Engineer: The starting design is a 64-residue minibinder against a DUF192 domain-containing protein from Halobiforma.

Target: MRRRLVLASTGSIVLTSLSGCLSSVRGFFRDDEIDGHESGEIEVVVEGESIDFTADRFQAENAEDSSVYFHFHEGHEPWFMERKRVTFAEAIDLLPHFAYENADGNHVVTFDGTTYDERDGGTTIRFEINGEAVDPTERKLYDGDELFLEIATED

Starting design: MIVRVRVKEENRPRFVRQLKMFSEAVRQPVEPVFLGGGLAEVEIEERDYEYFQIANGSLAEILN

The two are predicted to dock like this:
Amino acid sequence: MRRRLVLASTGSIVLTSLSGCLSSVRGFFRDDEIDGHESGEIEVVVEGESIDFTADRFQAENAEDSSVYFHFHEGHEPWFMERKRVTFAEAIDLLPHFAYENADGNHVVTFDGTTYDERDGGTTIRFEINGEAVDPTERKLYDGDELFLEIATED
Amino acid sequence: MIVRVRVKEENRPRFVRQLKMFSEAVRQPVEPVFLGGGLAEVEIEERDYEYFQIANGSLAEILN
């Protein structure tokens, strides 16, 4: 986001620690400011198919509902995070065509109008960062993080 | 610094919209000055130039 504008800017705003339990995806932002931008990698697999984030519909230049906080740019594969550090869950909720909700401790992800709810038998939703399982509502993203989301269903 | 760009007519609406998002991202007013013939100038802080290329480079040919 801002790389370095004015030393008199507000400085960091520290959010309270127990964010995981108090956080919801929508409207959930910690007051963690970022100076400049951070970027990393992501793979999302929905029912065995990897999502192509280089497609126009996911990129800020073409998707008018893209967020300054977490988005993609045309010609670039990495995700970009600016202005505020977000959690993995918040990042998914900010992407065009995606939404995230935590329902009573269960992951619920909507993609392209289809809602996948971990409470449904046969639905598995996994969030990993750098090869390790994480709680997406608590784990904030940092520069270089490799994000992985898998949504698997059984009929 | 002044960044000089050439913006194809077809990309101009998206370029203007992307600059508004860029302006939000860097927390400074960033507006293009169109000079005609697809040419525009954009004043930014030097520290933002690398990100300017990433955020706007697909919509505008950077001439610097």
């Amino acid at each position: 986001m801002r790389r370095r504008l004015v030393l008199a800017s507000t400085g960091s705003i520290v959010l309270t620690s127990l964010s995981g339990c108090l956080s919801s995806v929508r409207g959930f932002f910690r007051d963690d400011e970022i100076d400049g931008h951070e970027s990393g990698e992501i793979e999302v697999v929905v029912e065995g198919e990897s999502i192509d984030f280089t497609a126009d519909r996911f990129q800020a230049e073409n998707a008018e509902d893209s967020s300054v906080y977490f988005h993609f740019h045309e010609g670039h594969e990495p995700w970009f995070m600016e202005r505020k550090r977000v959690t993995f869950a918040e990042a998914i909720d900010l992407l065009p065509h995606f939404a995230y909700e935590n329902a009573d401790g269960n992951h619920v992800v909507t993609f392209d109008g289809t809602t996948y709810d971990e409470r449904d038998g046969g639905t598995t939703i996994r969030f990993e960062i750098n090869g390790e399982a994480v709680d997406p509502t608590e784990r904030k993203l940092y520069d270089g993080d490799e994000l992985f989301l898998e949504i698997a269903t059984e009929d | 610094m002044i960044v000089r760009v050439r913006v194809k007519e077809e990309n101009r609406p998206r370029f203007v919209r992307q600059l508004k998002m860029f302006s939000e991202a860097v927390r400074q007013p960033v507006e293009p000055v169109f000079l005609g013939g697809g040419l525009a100038e954009v004043e930014i802080e030097e520290r933002d130039y690398e990100y300017f290329q990433i955020a706007n480079g697909s919509l505008a040919e950077i001439l610097n």

How does it sit?

Analyst: Every structure and outcome here is computed, with no binding measurements involved. Two binder helices meet a largely acidic, loop-rich target surface. On helix 1, Arg14 reaches target Asn62 and Glu74, Arg17 meets Glu61 and Glu64, and Met21 rests against Ala60, Val68 and His71. Binder Arg27, in a loop, pairs with target Glu33. Helix 2 contributes Tyr51, Ile54, Ser58 and Leu59.

Engineer: Binder Arg14 hydrogen-bonds to target Asn62 and forms a salt bridge with Glu74. Evaluate arginine 14 to isoleucine against the starting design.

Analyst: It probably underperforms. The mutant has no reliable predicted pose, but isoleucine can supply neither polar interaction, which may explain the loss.

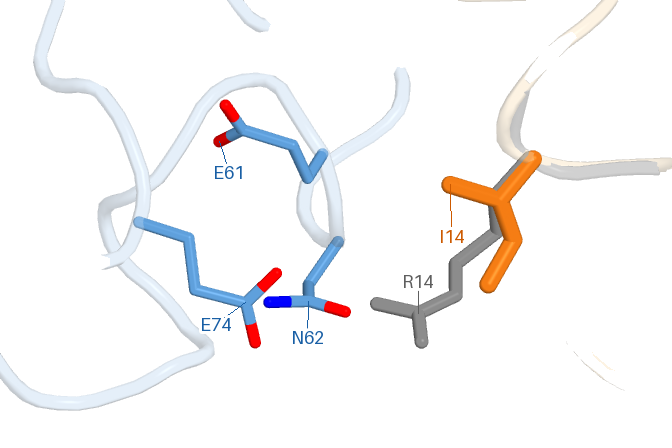
Arginine 14 to isoleucine on the earlier pose, with the old side chain gray, the new one orange, and target Glu61, Asn62 and Glu74 blue. Throughout, dashed lines are the polar contacts of just the one model drawn; the discussion ignores those that don't recur across predictions.

Engineer: Ala55, on helix 2, just grazes target Glu61 and His73. What does alanine 55 to glycine do to affinity?

Analyst: It lowers predicted affinity and leaves the placement uncertain. With so little contact to lose, I suspect glycine's flexibility loosens the helix.

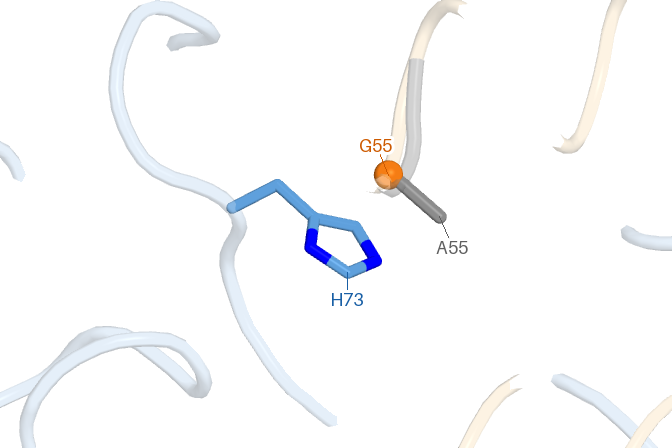
Alanine 55 to glycine on the earlier pose, beside target His73.

Engineer: Binder Leu59 lies against target Glu61. Would leucine 59 to arginine compromise the hold?

Analyst: Yes, it likely would. No dependable pose emerges, but a positive charge near acidic residues apparently isn't enough here.

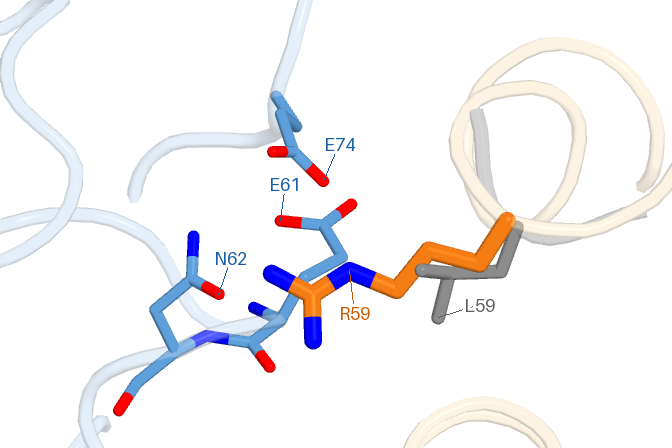
Leucine 59 to arginine on the earlier pose, with target Glu61, Asn62 and Glu74.

Engineer: Binder Ser58 touches and hydrogen-bonds to target Glu74. How does serine 58 to proline compare with the incumbent?

Analyst: It probably falls far short, and its contacts are unresolved. Proline lacks both the hydroxyl and the backbone NH, so it may break that bond and distort helix 2.

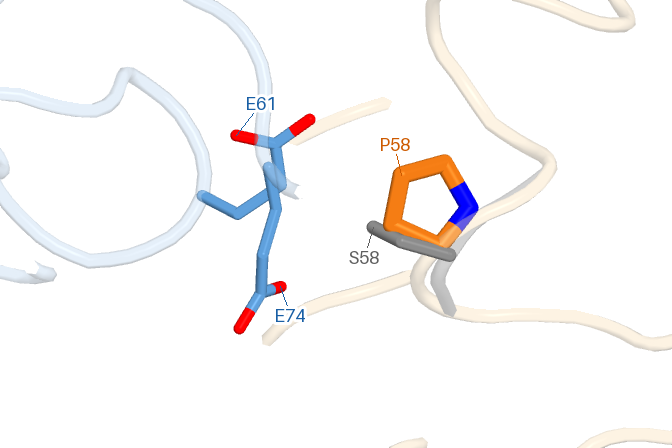
Serine 58 to proline on the earlier pose, with target Glu61 and Glu74.

Engineer: Back at the contact with target Glu61, what does leucine 59 to phenylalanine do?

Analyst: Predicted affinity drops sharply, with no trustworthy pose. Since arginine also loses, this spot may suit leucine's size and shape. The starting design remains the incumbent.

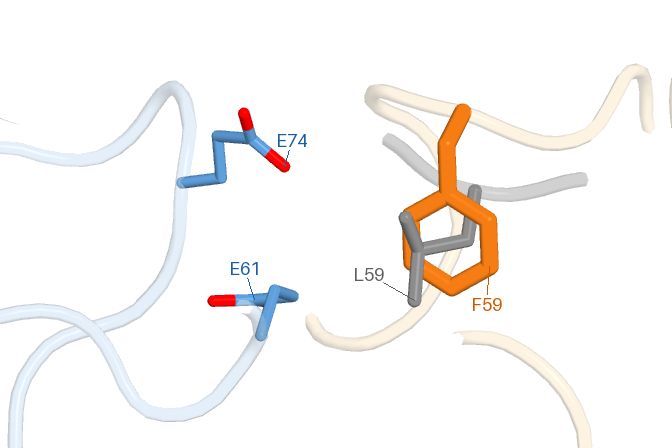
Leucine 59 to phenylalanine on the earlier pose, with target Glu61 and Glu74.

Engineer: Binder Tyr51 nestles against target His37, Phe80 and Glu82, hydrogen-bonding to His71, His73 and Glu82. Would tyrosine 51 to arginine compromise the hold?

Analyst: Unlikely; the predicted hold tightens greatly, and this mutant becomes the incumbent. Arg51 forms a salt bridge with target Glu82, hydrogen-bonds to the backbone of Asp35 and Gly36, and lies along Gly36 and His37. Its long, charged side chain seems well suited to linking these acidic loops.

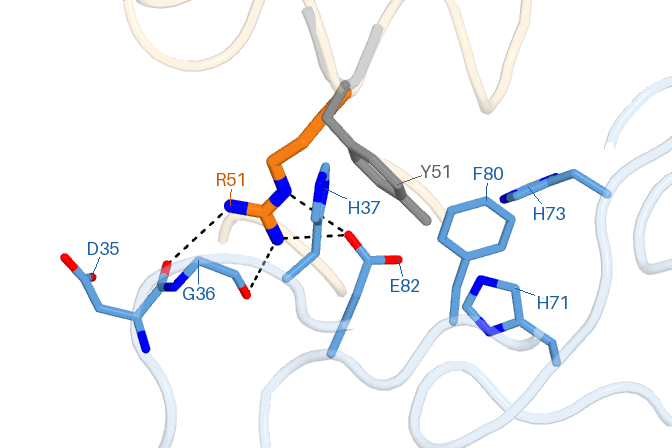
Tyrosine 51 to arginine, with target Asp35, Gly36, His37, His71, His73, Phe80 and Glu82.

Engineer: Glu24, on helix 1, touches target Val68 and holds Arg83 through a salt bridge and a backbone hydrogen bond. Binder Arg27 now bonds to the backbone of target Ile34 and Arg83, resting against Arg83 despite their like charges. Evaluate glutamate 24 to serine with arginine 27 to aspartate.

Analyst: The pair probably underperforms by a wide margin, with no clear placement. Losing the salt bridge or arginine's reach to the backbone could be responsible; the effects can't be separated.

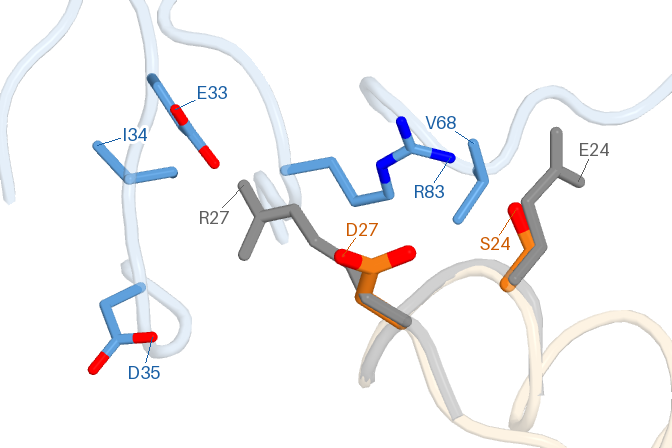
Glutamate 24 to serine and arginine 27 to aspartate on the earlier pose, with target Glu33, Ile34, Asp35, Val68 and Arg83.

Engineer: What does glutamate 24 to isoleucine do alone, at that same contact with target Val68 and Arg83?

Analyst: It greatly lowers predicted affinity. The pose is uncertain, but isoleucine cannot offset the charge on target Arg83, a plausible cost.

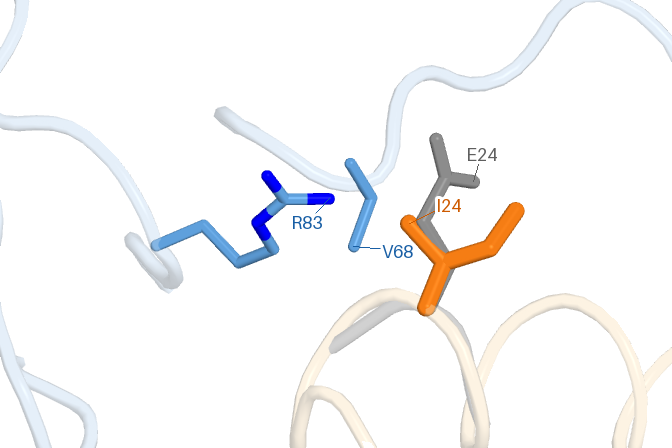
Glutamate 24 to isoleucine on the earlier pose, with target Val68 and Arg83.

Engineer: Binder Ala55 still brushes target Glu61 and His73, and Ser58 bonds to Glu74. Would alanine 55 to tyrosine with serine 58 to lysine weaken the hold?

Analyst: Unlikely; it is predicted to tighten, and both join Arg51 in the incumbent. Tyr55 hydrogen-bonds to target His71 and Glu82 and presses against His73 and Glu82, all former partners of Tyr51. Lys58 rests on target Glu74 without serine's hydrogen bond, while binder Gln18 gains contact with target Ala60 and Glu61. Tyrosine may fill unused space, but neither substitution can take sole credit.

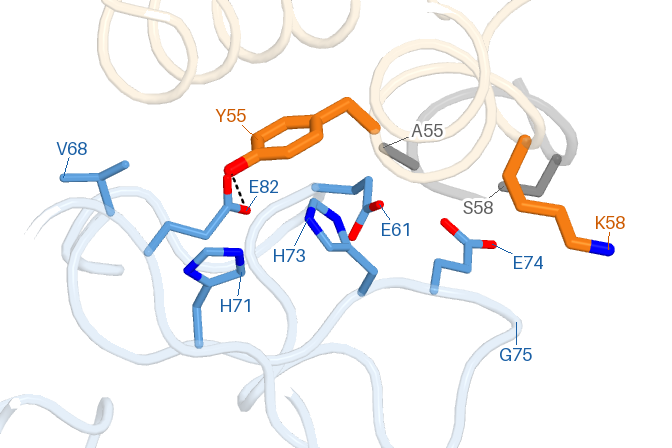
Alanine 55 to tyrosine and serine 58 to lysine, with target residues including His71, His73, Glu74 and Glu82.

Engineer: Binder Gly37, in a loop, and Glu46, on helix 2, have no lasting target contact. Evaluate glycine 37 to asparagine with glutamate 46 to proline.

Analyst: The mutant probably matches the incumbent, which stays. Neither new residue engages the target, presumably why little changes.

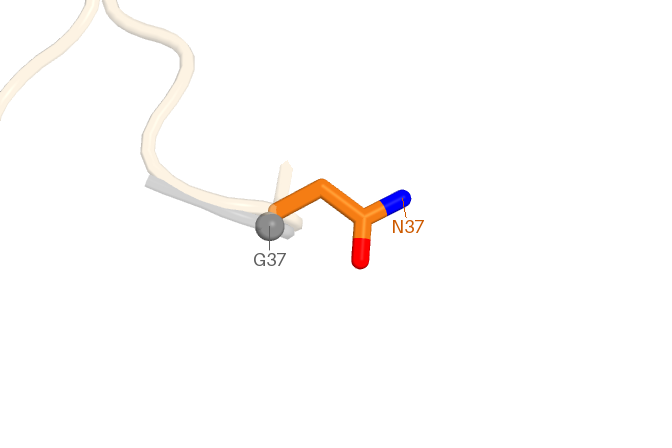
Glycine 37 to asparagine, with no target residue near enough to draw.

Engineer: Binder Glu24 now keeps only its backbone hydrogen bond to target Arg83. What does glutamate 24 to isoleucine do in this setting?

Analyst: It lowers predicted affinity, although Ile24 keeps that bond and adds contact with target Val68. A negative charge near target Arg83 may help even without a steady salt bridge.

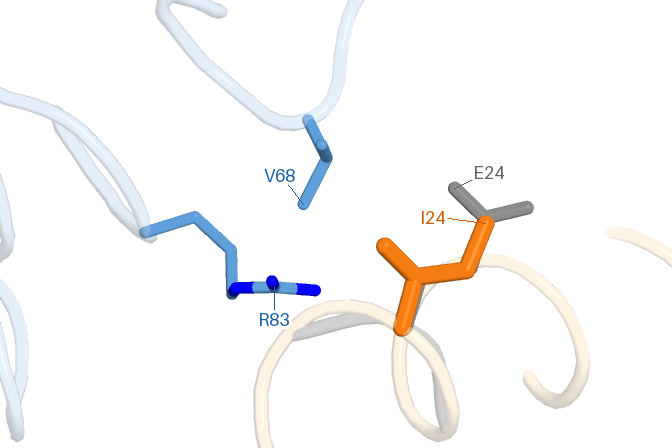
Glutamate 24 to isoleucine, with target Val68 and Arg83.

Engineer: On helix 1, Val16 makes no steady contact, while Gln18 touches target Ala60 and Glu61 and bonds to the Ala60 backbone. Would valine 16 to leucine with glutamine 18 to leucine compromise the hold?

Analyst: Unlikely; the predicted hold stays about the same, and neither is kept. Leu16 stays off the target, and Leu18 retains the packing without the bond. Binder Arg17 picks up that backbone bond but loses its salt bridge to target Glu64, and binder Arg14 loses its bridge to Glu74. The contacts don't explain why this costs so little.

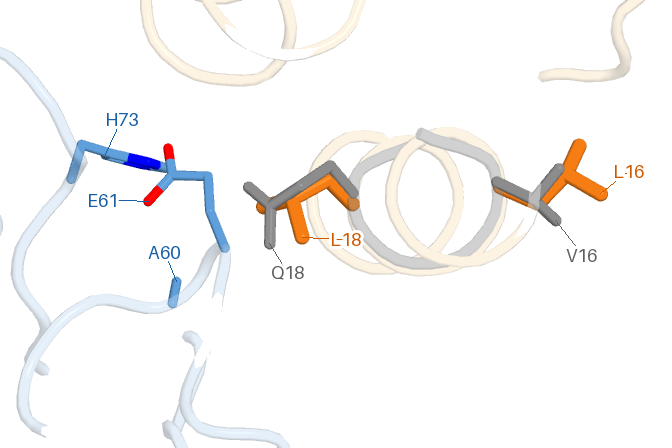
Valine 16 to leucine and glutamine 18 to leucine, with target Ala60, Glu61 and His73.

Engineer: Lys20, on helix 1, has no persistent target partner. Evaluate lysine 20 to tyrosine.

Analyst: It probably underperforms the incumbent. Tyr20 finds no partner either, and binder Glu24 gains contact with target Val68, so the contacts offer no clear cause. Losing positive charge near an acidic target is one possibility.

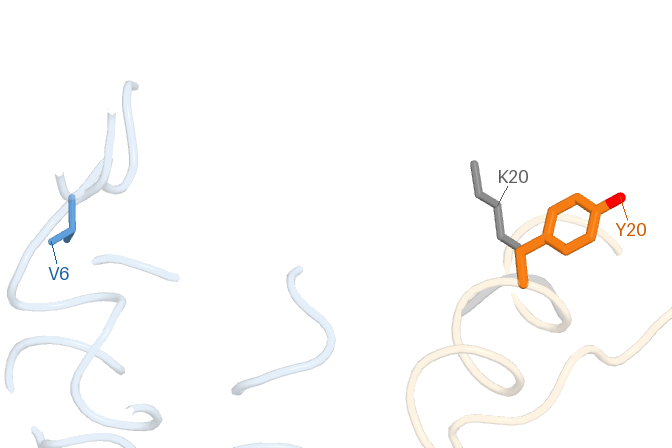
Lysine 20 to tyrosine, with target Val6.

Engineer: What does glycine 37 to asparagine do alone, at that loop position off the interface?

Analyst: Nothing meaningful; predicted affinity holds steady, likely because Asn37 also stays clear of the target. Glycine remains.

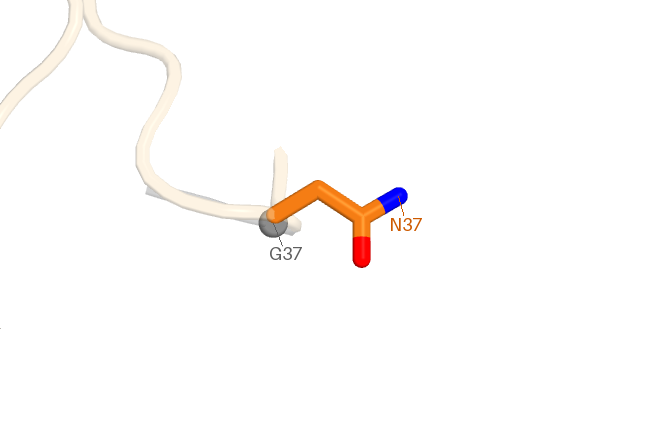
Glycine 37 to asparagine, with no target residue within drawing range.

Engineer: Binder Glu24 has its backbone bond to target Arg83, and binder Glu31, in a loop, has no stable contact. Would glutamate 24 to isoleucine with glutamate 31 to threonine compromise the hold?

Analyst: Yes, a weaker hold is expected. Ile24 again keeps the bond and touches target Val68, while Thr31 stays unengaged. Ile24 loses on its own, making it the likelier cause.

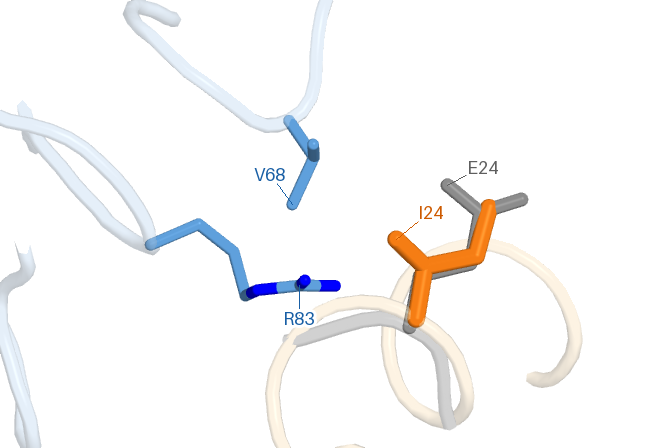
Glutamate 24 to isoleucine, beside target Val68 and Arg83.

Engineer: The binder's own Ala60 sits in a loop without steady target contact. Evaluate alanine 60 to valine.

Analyst: It probably matches the incumbent and isn't kept. Binder Glu24 gains contact with target Val68, but Val60 stays off the interface, where its extra bulk seems harmless.

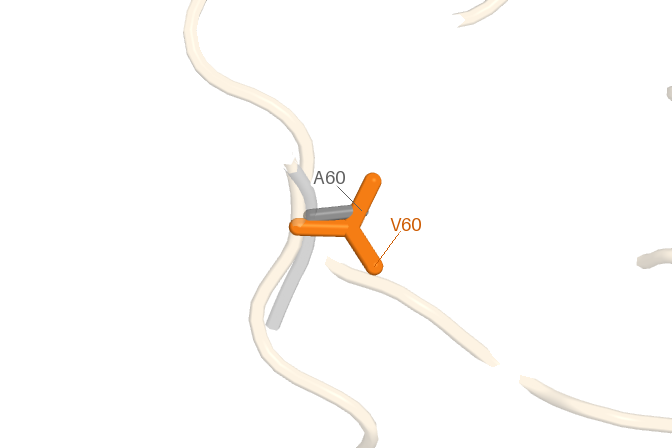
Alanine 60 to valine, with no target residue close enough to show.

Engineer: Binder Lys58 leans on target Glu74. What does lysine 58 to tyrosine do to affinity?

Analyst: It is predicted to lower it. Tyr58 still touches target Glu74, and binder Glu24 gains contact with Val68. A bulky neutral ring probably suits that acidic neighbor less well than lysine does.

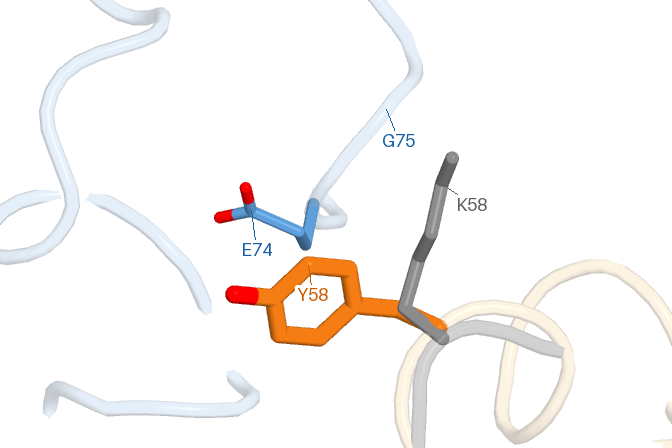
Lysine 58 to tyrosine, with target Glu74 and Gly75.

Engineer: Which design comes out best overall?

Analyst: The one carrying tyrosine 51 to arginine, alanine 55 to tyrosine and serine 58 to lysine. It is predicted to be far better than the start, with a confidently modelled interface.

Final design: MIVRVRVKEENRPRFVRQLKMFSEAVRQPVEPVFLGGGLAEVEIEERDYERFQIYNGKLAEILN

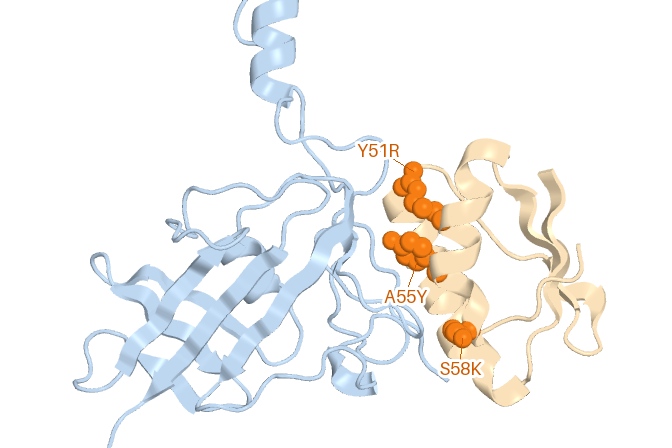
The final complex, with the target pale blue, the binder pale orange and side chains that differ from the start as orange spheres.

Engineer: What does this target want from a binder?

Analyst: The predictions favor well-placed positive side chains against its acidic loops: binder Arg51 at target Glu82, Arg14 and Lys58 at Glu74, and Arg17 at Glu64. They also favor Tyr55, seen only together with Lys58, whose ring and hydroxyl suit target His71, His73 and Glu82. Binder Met21, against target Ala60, Val68 and His71, and Ile54, against His73, His76 and Phe80, provide nonpolar packing, though no mutant tests them. Near target Arg83, the predictions favor keeping acidic Glu24 and, less certainly, Arg27.

They argue against isoleucine at binder positions 14 or 24, tyrosine at 20 or 58, and helix-weakening glycine at 55 or proline at 58. Charge must also fit its site: position 59 does better with leucine than with either arginine or phenylalanine.